The starting design was a helical minibinder of 63 residues, modelled against a bacterial DUF86 domain-containing protein. None of the binders described here was made or tested, so all structures and effects on binding are predictions.

Target sequence: MDQVILAEKLESLRRCVQRIEDKTPKDIGSLVRDIDLQDILVVNLTRAVQISIDIGSHIISSANQPMPQTMGDVFTKLQELGAISLDTSERLKKAVGFRNIAVHNYEVINWEIVYAICRNSLRDFRQFAQEICRYAVL

Starting design: MSPAEREARRQARELLRLFRVAIHWIHDEMSDETKAAIIAELQRLLDAGRYEEVMARIKGYLQ

Predicted complex (target, then binder):
Amino acid sequence: MDQVILAEKLESLRRCVQRIEDKTPKDIGSLVRDIDLQDILVVNLTRAVQISIDIGSHIISSANQPMPQTMGDVFTKLQELGAISLDTSERLKKAVGFRNIAVHNYEVINWEIVYAICRNSLRDFRQFAQEICRYAVL
Amino acid sequence: MSPAEREARRQARELLRLFRVAIHWIHDEMSDETKAAIIAELQRLLDAGRYEEVMARIKGYLQ
């Protein structure tokens, strides 16, 4: 495992999560009325999911394991390797589902769901990063 | 420097690079001043050739 590459990806993830946290408004009305804020939150959420997949792919490749065929299966493989908990794997798979909607069907995004993710689910990325950090020093 | 010592230095340098980021994920309640002090002390140990001690301390912080 190249720990320098991992450190760079973990720093990029931290910046994305911090940006979402800094930009999440106090109420959903502010989000619904602000197209620029919508774009900032969705871009950083989709980036955070992609970076998490990139971290997972790096670890799987470093373990000489076959690359999973889907993004969600990256997190299943990480759990099977002992790199993340089952709970973290299940939560990040849901984040892949959101990312797929945001990438393919932006016009049907449910902003109540985006707001709930930004308010309540950023800890899932923190939990993932913490588990990855602990795994990387073994 | 022996091959074993050269390898320990490489490993300690890489682990400290990871730690500079990981400390923020693991200890987000810790002040920036305290994180900087911990990193500065680890850098001093690294510069002094105390590679195994650096690695052991980092692993302790990330437990």

The binder laid its first helix across helical segments from both ends of the target chain. On the N-terminal side, binder R17, L18, V21 and H24 covered target Q3, V4, A7, L10, E11 and R14. On the C-terminal side, binder L15, A22 and I26, joined by L62 from the third helix, covered target Q130, C133, R134 and V137. Binder W25 reached both sides and hydrogen-bonded to the backbone of target L10. Each design below was built on and compared with the parent, meaning the best design up to that point.

I26V shortened a first-helix isoleucine that had rested against target Q130, C133 and R134. Of the two, the parent and the I26V design, the better predicted binder was the variant, which became the parent. The valine kept only the contact with target C133. Isoleucine may have fitted awkwardly here, but the contacts alone did not explain the gain.

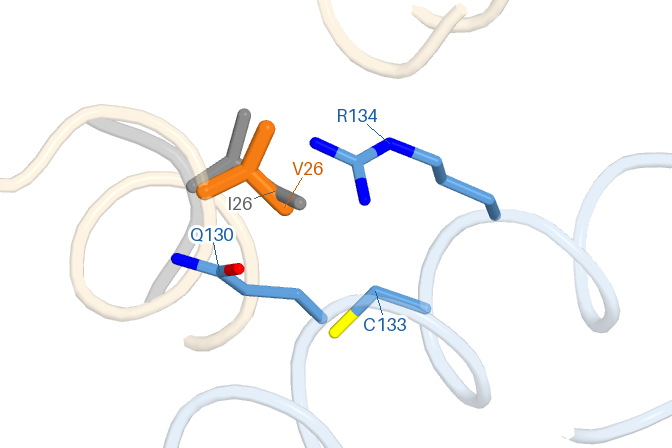
I26V beside target Q130, C133 and R134, with the old side chain in gray, the new one in orange and target residues in blue. In every panel, a dashed line is a polar contact in that particular model; the text follows the consensus of the predictions, so the two can differ.

V21M/H24E replaced a first-helix valine lying against target A7, L10 and E11, and a histidine one turn along that touched target R14. Applied to the parent, the pair was predicted to disfavor binding strongly, and it was dropped. The glutamate formed a salt bridge with target R14, while the methionine lost target A7. A long side chain may have suited that spot less well than compact valine, although either substitution could have been responsible.

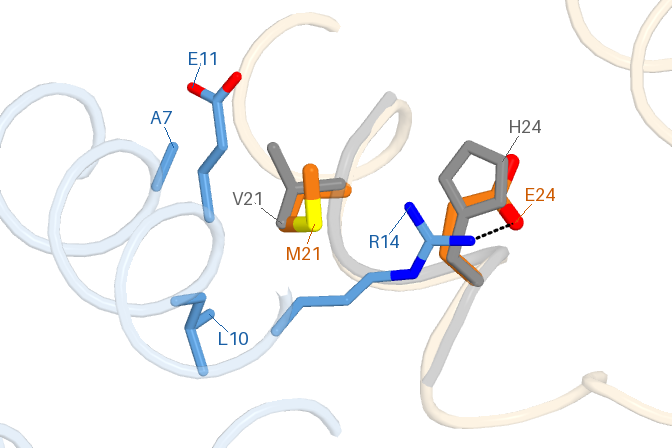
V21M/H24E with target A7, L10, E11 and R14.

L62V trimmed a third-helix leucine that had leaned on target V137. Predicted engagement of the target persisted essentially unchanged, and the parent stayed. The valine touched target C133, R134 and V137, and its backbone hydrogen-bonded to R134. Binder W25 meanwhile lost touch with target V17, so gains and losses may have offset each other.

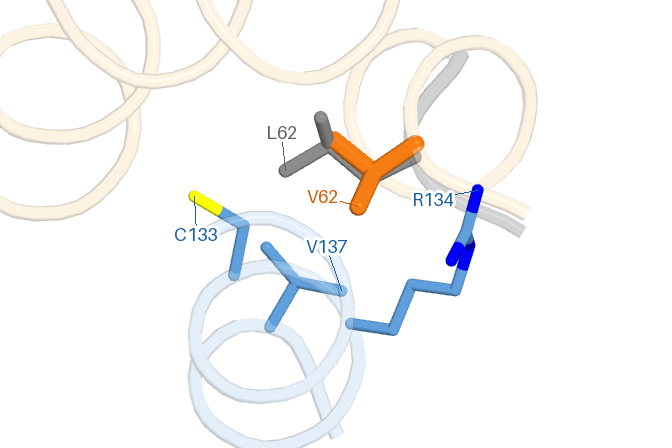
L62V with target C133, R134 and V137.

V26M/L62V combined that same substitution, at the leucine beside target V137, with a methionine in place of the valine touching target C133. Basically, the pair pushed predicted binding upward, and both were carried forward. The methionine spanned target Q130, C133 and R134. The new valine met target V137 and R134, again with the backbone hydrogen bond, and binder K59 and Q63 reached target L138. Since L62V alone had been neutral, the gain probably came from the methionine or from the combination. Its flexible, unbranched chain may have followed this surface more comfortably than isoleucine had.

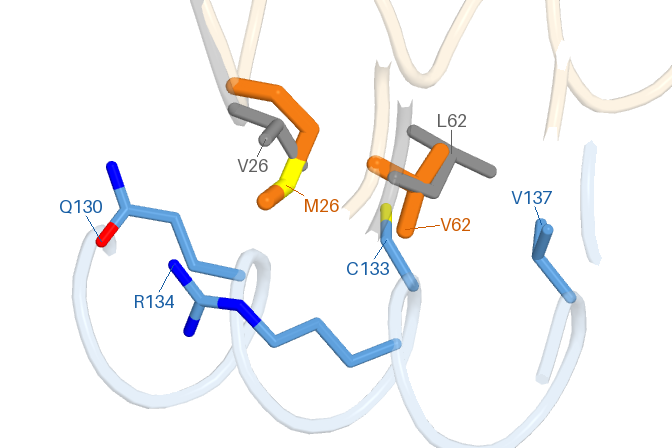
V26M/L62V with target Q130, C133, R134 and V137.

E14H/W25Q changed two residues of the first helix. The glutamate had only grazed target Q3, whereas the tryptophan had lain among target L10, L13, R14, R126, A129 and C133, with hydrogen bonds to the L10 backbone and, through its own backbone, to Q130. The thing to know about this pair is that it greatly weakened the predicted interaction, and it was discarded. Neither new residue could be placed reliably. Losing the broad nonpolar ring between the target helices was the likelier cause, though the substitutions were not tried separately.

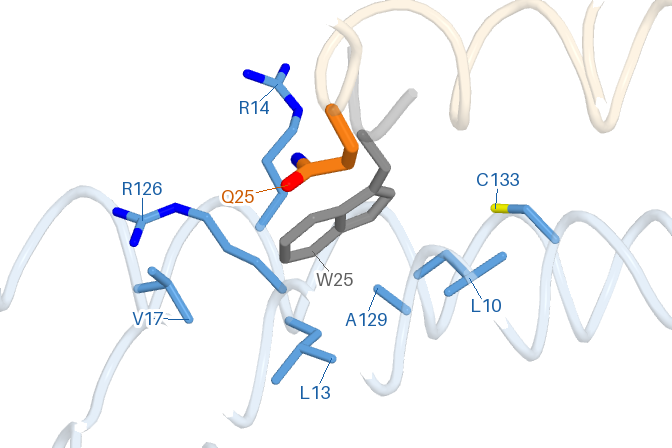
W25Q, with the variant laid onto the parent's pose, among target L10, L13, R14, V17, R126, A129 and C133.

M26F put an aromatic ring where the binder's methionine had met target Q130, C133 and R134. Between the parent and this design, the better predicted binder by far was the parent, which was retained. Phenylalanine touched the same target residues, and binder D28 gained a salt bridge with target R126, but neighboring binder W25 lost target L10 and C133. The rigid ring probably kept the tryptophan from seating fully.

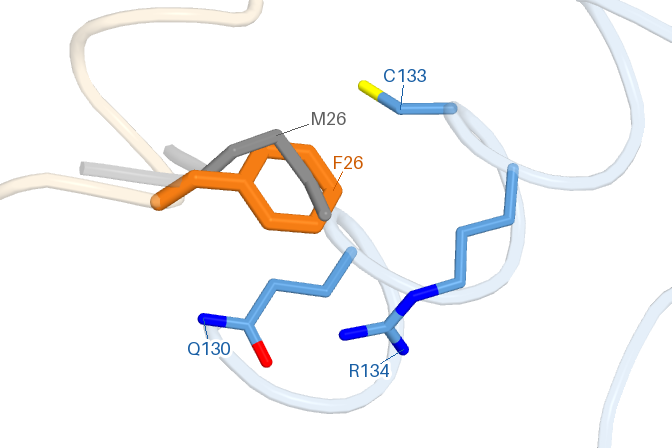
M26F with target Q130, C133 and R134.

A22K replaced a small first-helix residue facing target C133 with a long, positively charged one. Applied to the parent, it heavily disfavored computed binding and was not kept. The model gave no dependable placement for the lysine. There was plausibly too little room at this spot, and too little water to accommodate a charge.

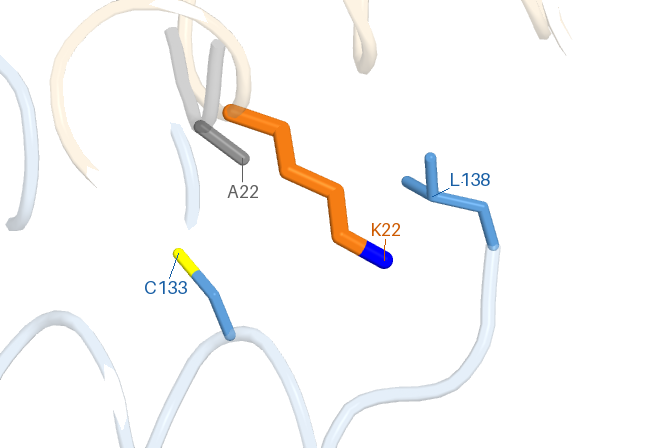
A22K with target C133 and L138.

E14D/D28P shortened the binder glutamate that skimmed target Q3 and put proline in the loop after the first helix, where the aspartate had made no lasting target contact. Modelled engagement of the target intensified, and this design became the parent. The new aspartate only brushed target Q3 and V4, and the proline had no consistent partner. Small shifts elsewhere, such as binder V62 gaining target C133 but losing its backbone hydrogen bond, did not explain the result. Proline may have steadied the loop, but neither substitution could be credited alone.

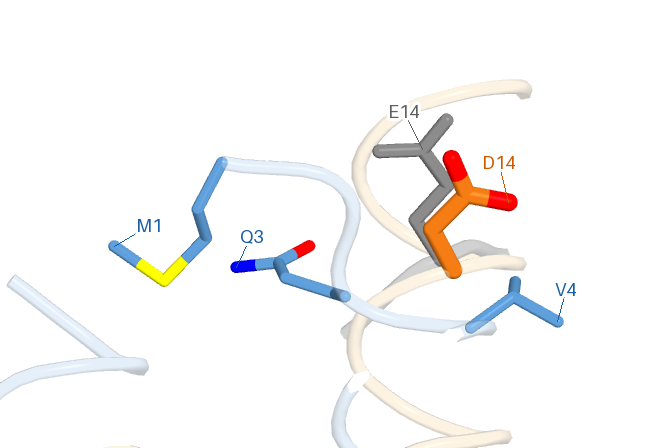
E14D with target M1, Q3 and V4.

Q11E/R17Y altered a first-helix glutamine at the fringe of target Q3 and an arginine lying over target V4 and A7. Basically, the pair pushed predicted binding nowhere, so the parent stood. The glutamate remained marginal, and the tyrosine covered the same residues as the arginine. These small nonpolar target side chains seemed to accept an aromatic ring as readily as the hydrocarbon stem of arginine.

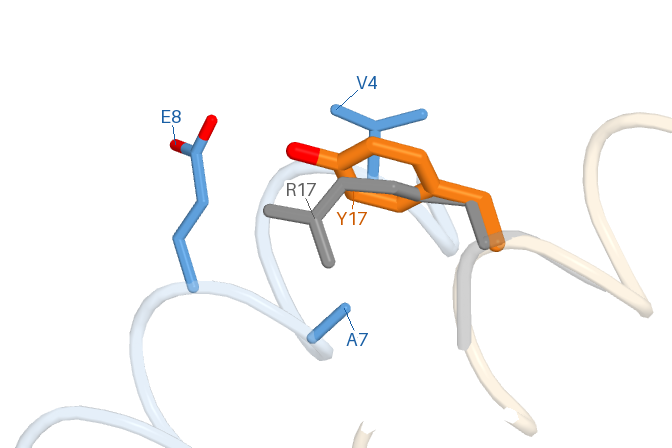
R17Y with target V4, A7 and E8.

R17V/A22L shrank the binder arginine over target V4 and A7 and enlarged the alanine facing target C133. The thing to know here is that the computed interaction weakened, and the pair was set aside. The valine retained only target V4, the leucine found nothing beyond target C133, and binder L18 traded target A136 for L6. Crowding by the new leucine may have shifted the helix, although a cost from R17V could not be excluded.

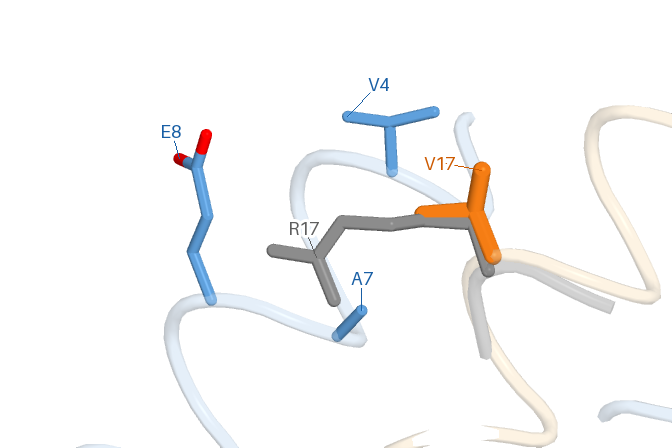
R17V with target V4, A7 and E8.

L18Y exchanged a first-helix leucine nestled among target Q3, A7 and A136 for tyrosine. Of the two designs, the parent was expected to bind better, and it remained in place. The tyrosine kept those partners, added target L6, L10, C133 and V137, and hydrogen-bonded to the C133 backbone, while binder L15 lost target V137. The wider reach may have come at the price of wedging a bulky ring and its polar hydroxyl into a site better sized for leucine.

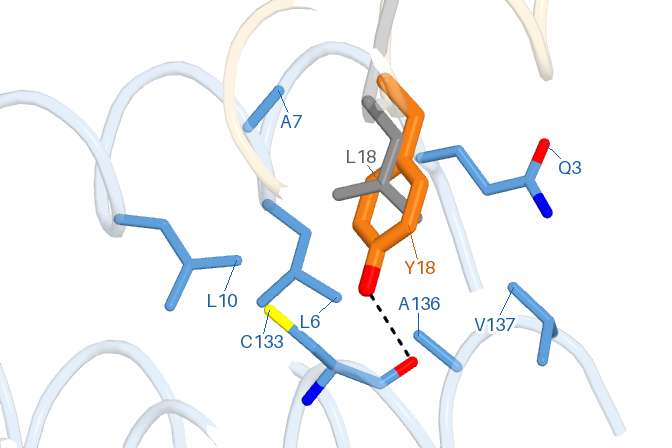
L18Y with target Q3, L6, A7, L10, C133, A136 and V137.

R17A/A22V removed most of the binder side chain covering target V4 and A7 and modestly enlarged the one facing target C133. Applied to the parent, the pair was roughly binding-neutral in the prediction and was not adopted. The new alanine scarcely reached target V4 and A7, while the valine touched target V137 as well as C133. This suggested that the arginine was dispensable and that valine still fitted, unless a loss at one site had cancelled a gain at the other.

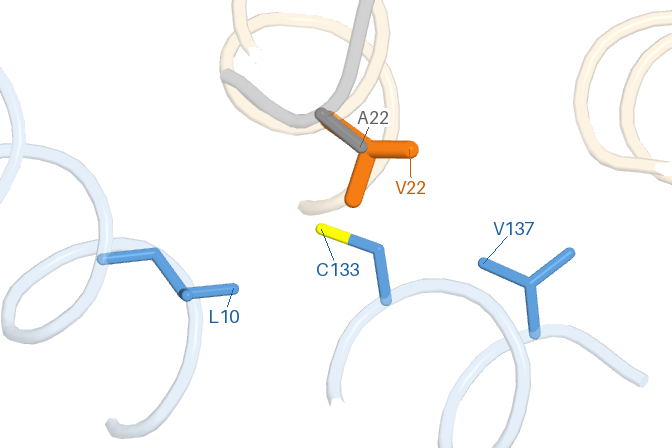
A22V with target L10, C133 and V137.

A22Y placed a large aromatic residue at the binder alanine opposite target C133. Predicted engagement of the target waned sharply, and the parent was kept. The tyrosine still touched target C133, but binder L18 lost target Q3 and A136, and binder W25 lost its hydrogen bond to the target L10 backbone. Despite some new contacts on the target's C-terminal side, the ring appeared to pry the first helix out of position. That agreed with the poor showing of the designs carrying lysine or leucine here.

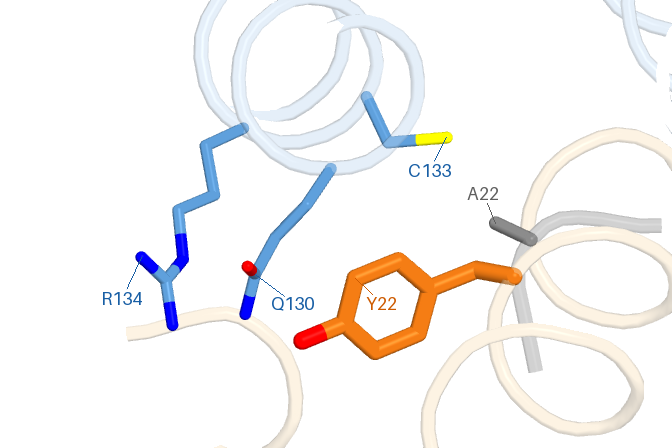
A22Y with target Q130, C133 and R134.

L18S/I58L put a small polar residue in place of the binder leucine contacting target Q3, A7 and A136, and changed a third-helix isoleucine that just reached target V137. Basically, the pair pushed computed binding far downward and was rejected. The serine hydrogen-bonded to target Q3, including its backbone, but gave up A7 and A136, and the new leucine made no persistent contact. The hydrogen bonds probably failed to repay the lost nonpolar contact, though I58L may also have contributed.

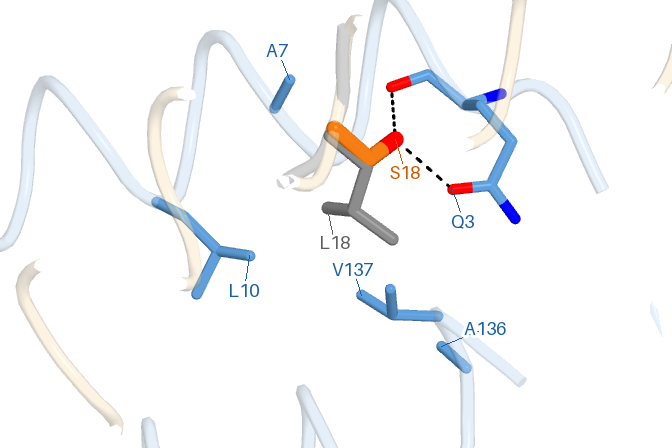
L18S with target Q3, A7, L10, A136 and V137.

M26Y/K59F introduced rings at the binder methionine spanning target Q130, C133 and R134 and at a third-helix lysine resting on target V137. The thing to know about this design is that its modelled interaction was much weaker, leaving the parent unchanged. Both rings kept the old partners, and the tyrosine added a hydrogen bond to the target Q130 backbone. However, binder W25 lost target L10 and C133, just as it had with M26F. That parallel pointed to the ring at position 26, although K59F was never tried alone.

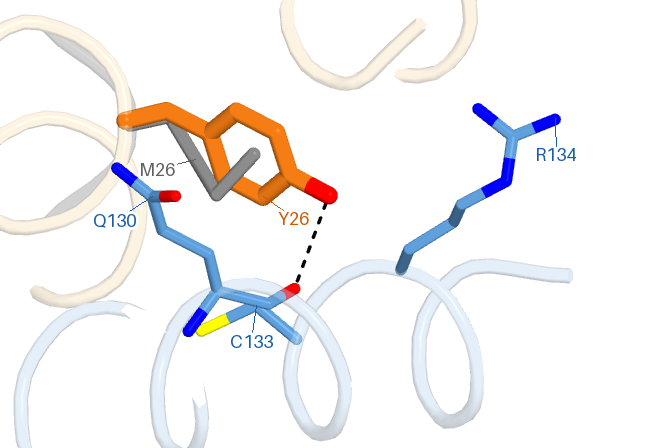
M26Y with target Q130, C133 and R134.

L18T/W25Y replaced the binder leucine among target Q3, A7 and A136, along with the tryptophan among target L10, L13, R14, V17, R126, A129 and C133. Of the parent and this variant, the parent was the far better predicted binder and was retained. The threonine offered only a hydrogen bond to target Q3. The tyrosine hydrogen-bonded to the backbone of target L10 and R14 but no longer touched L13, V17, R126 or C133. Both sites had exchanged nonpolar coverage for polar contacts, and either or both could have caused the loss.

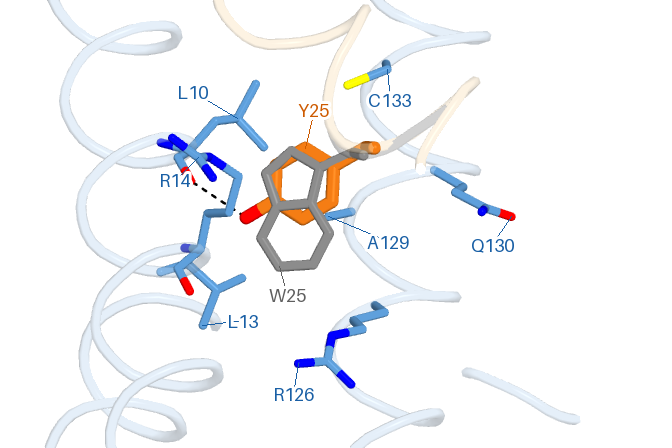
W25Y with target L10, L13, R14, R126, A129, Q130 and C133.

The best design overall carried E14D/I26M/D28P/L62V relative to the start. It was predicted to bind far better than the starting design, and its interface was modelled with confidence.

Final design: MSPAEREARRQARDLLRLFRVAIHWMHPEMSDETKAAIIAELQRLLDAGRYEEVMARIKGYVQ

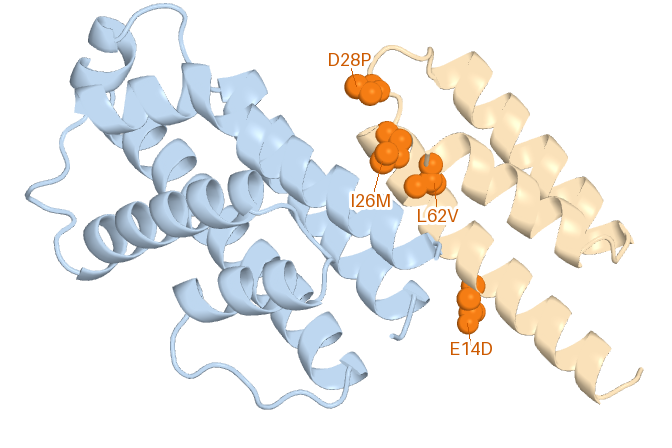
The whole final complex, with the target in pale blue, the binder in pale orange and side chains that differ from the start as orange spheres.

For this target, the predictions favored a closely seated helix with a mostly nonpolar face. Its center was binder W25, which bridged the target helices and hydrogen-bonded to the target L10 backbone. Around it, the preferred binder residues were leucine at 18, a small residue at 22 (alanine, with valine apparently tolerated) and flexible methionine at 26. Binder V21 and H24 were best left in place, on the evidence of a single joint replacement. Binder L15, K59 and V62 covered target V137, while positions 11 and 17 seemed permissive, and D14 and P28 helped as a pair with little direct contact.

The predictions argued against long or bulky side chains at binder position 22, aromatic rings at 26 and tyrosine at 18. Designs with a small polar residue at 18 or any replacement tried for W25 also fared badly, though each carried a second substitution. Added hydrogen bonds and salt bridges did not rescue designs that disturbed the nonpolar fit around binder L18, V21 and W25.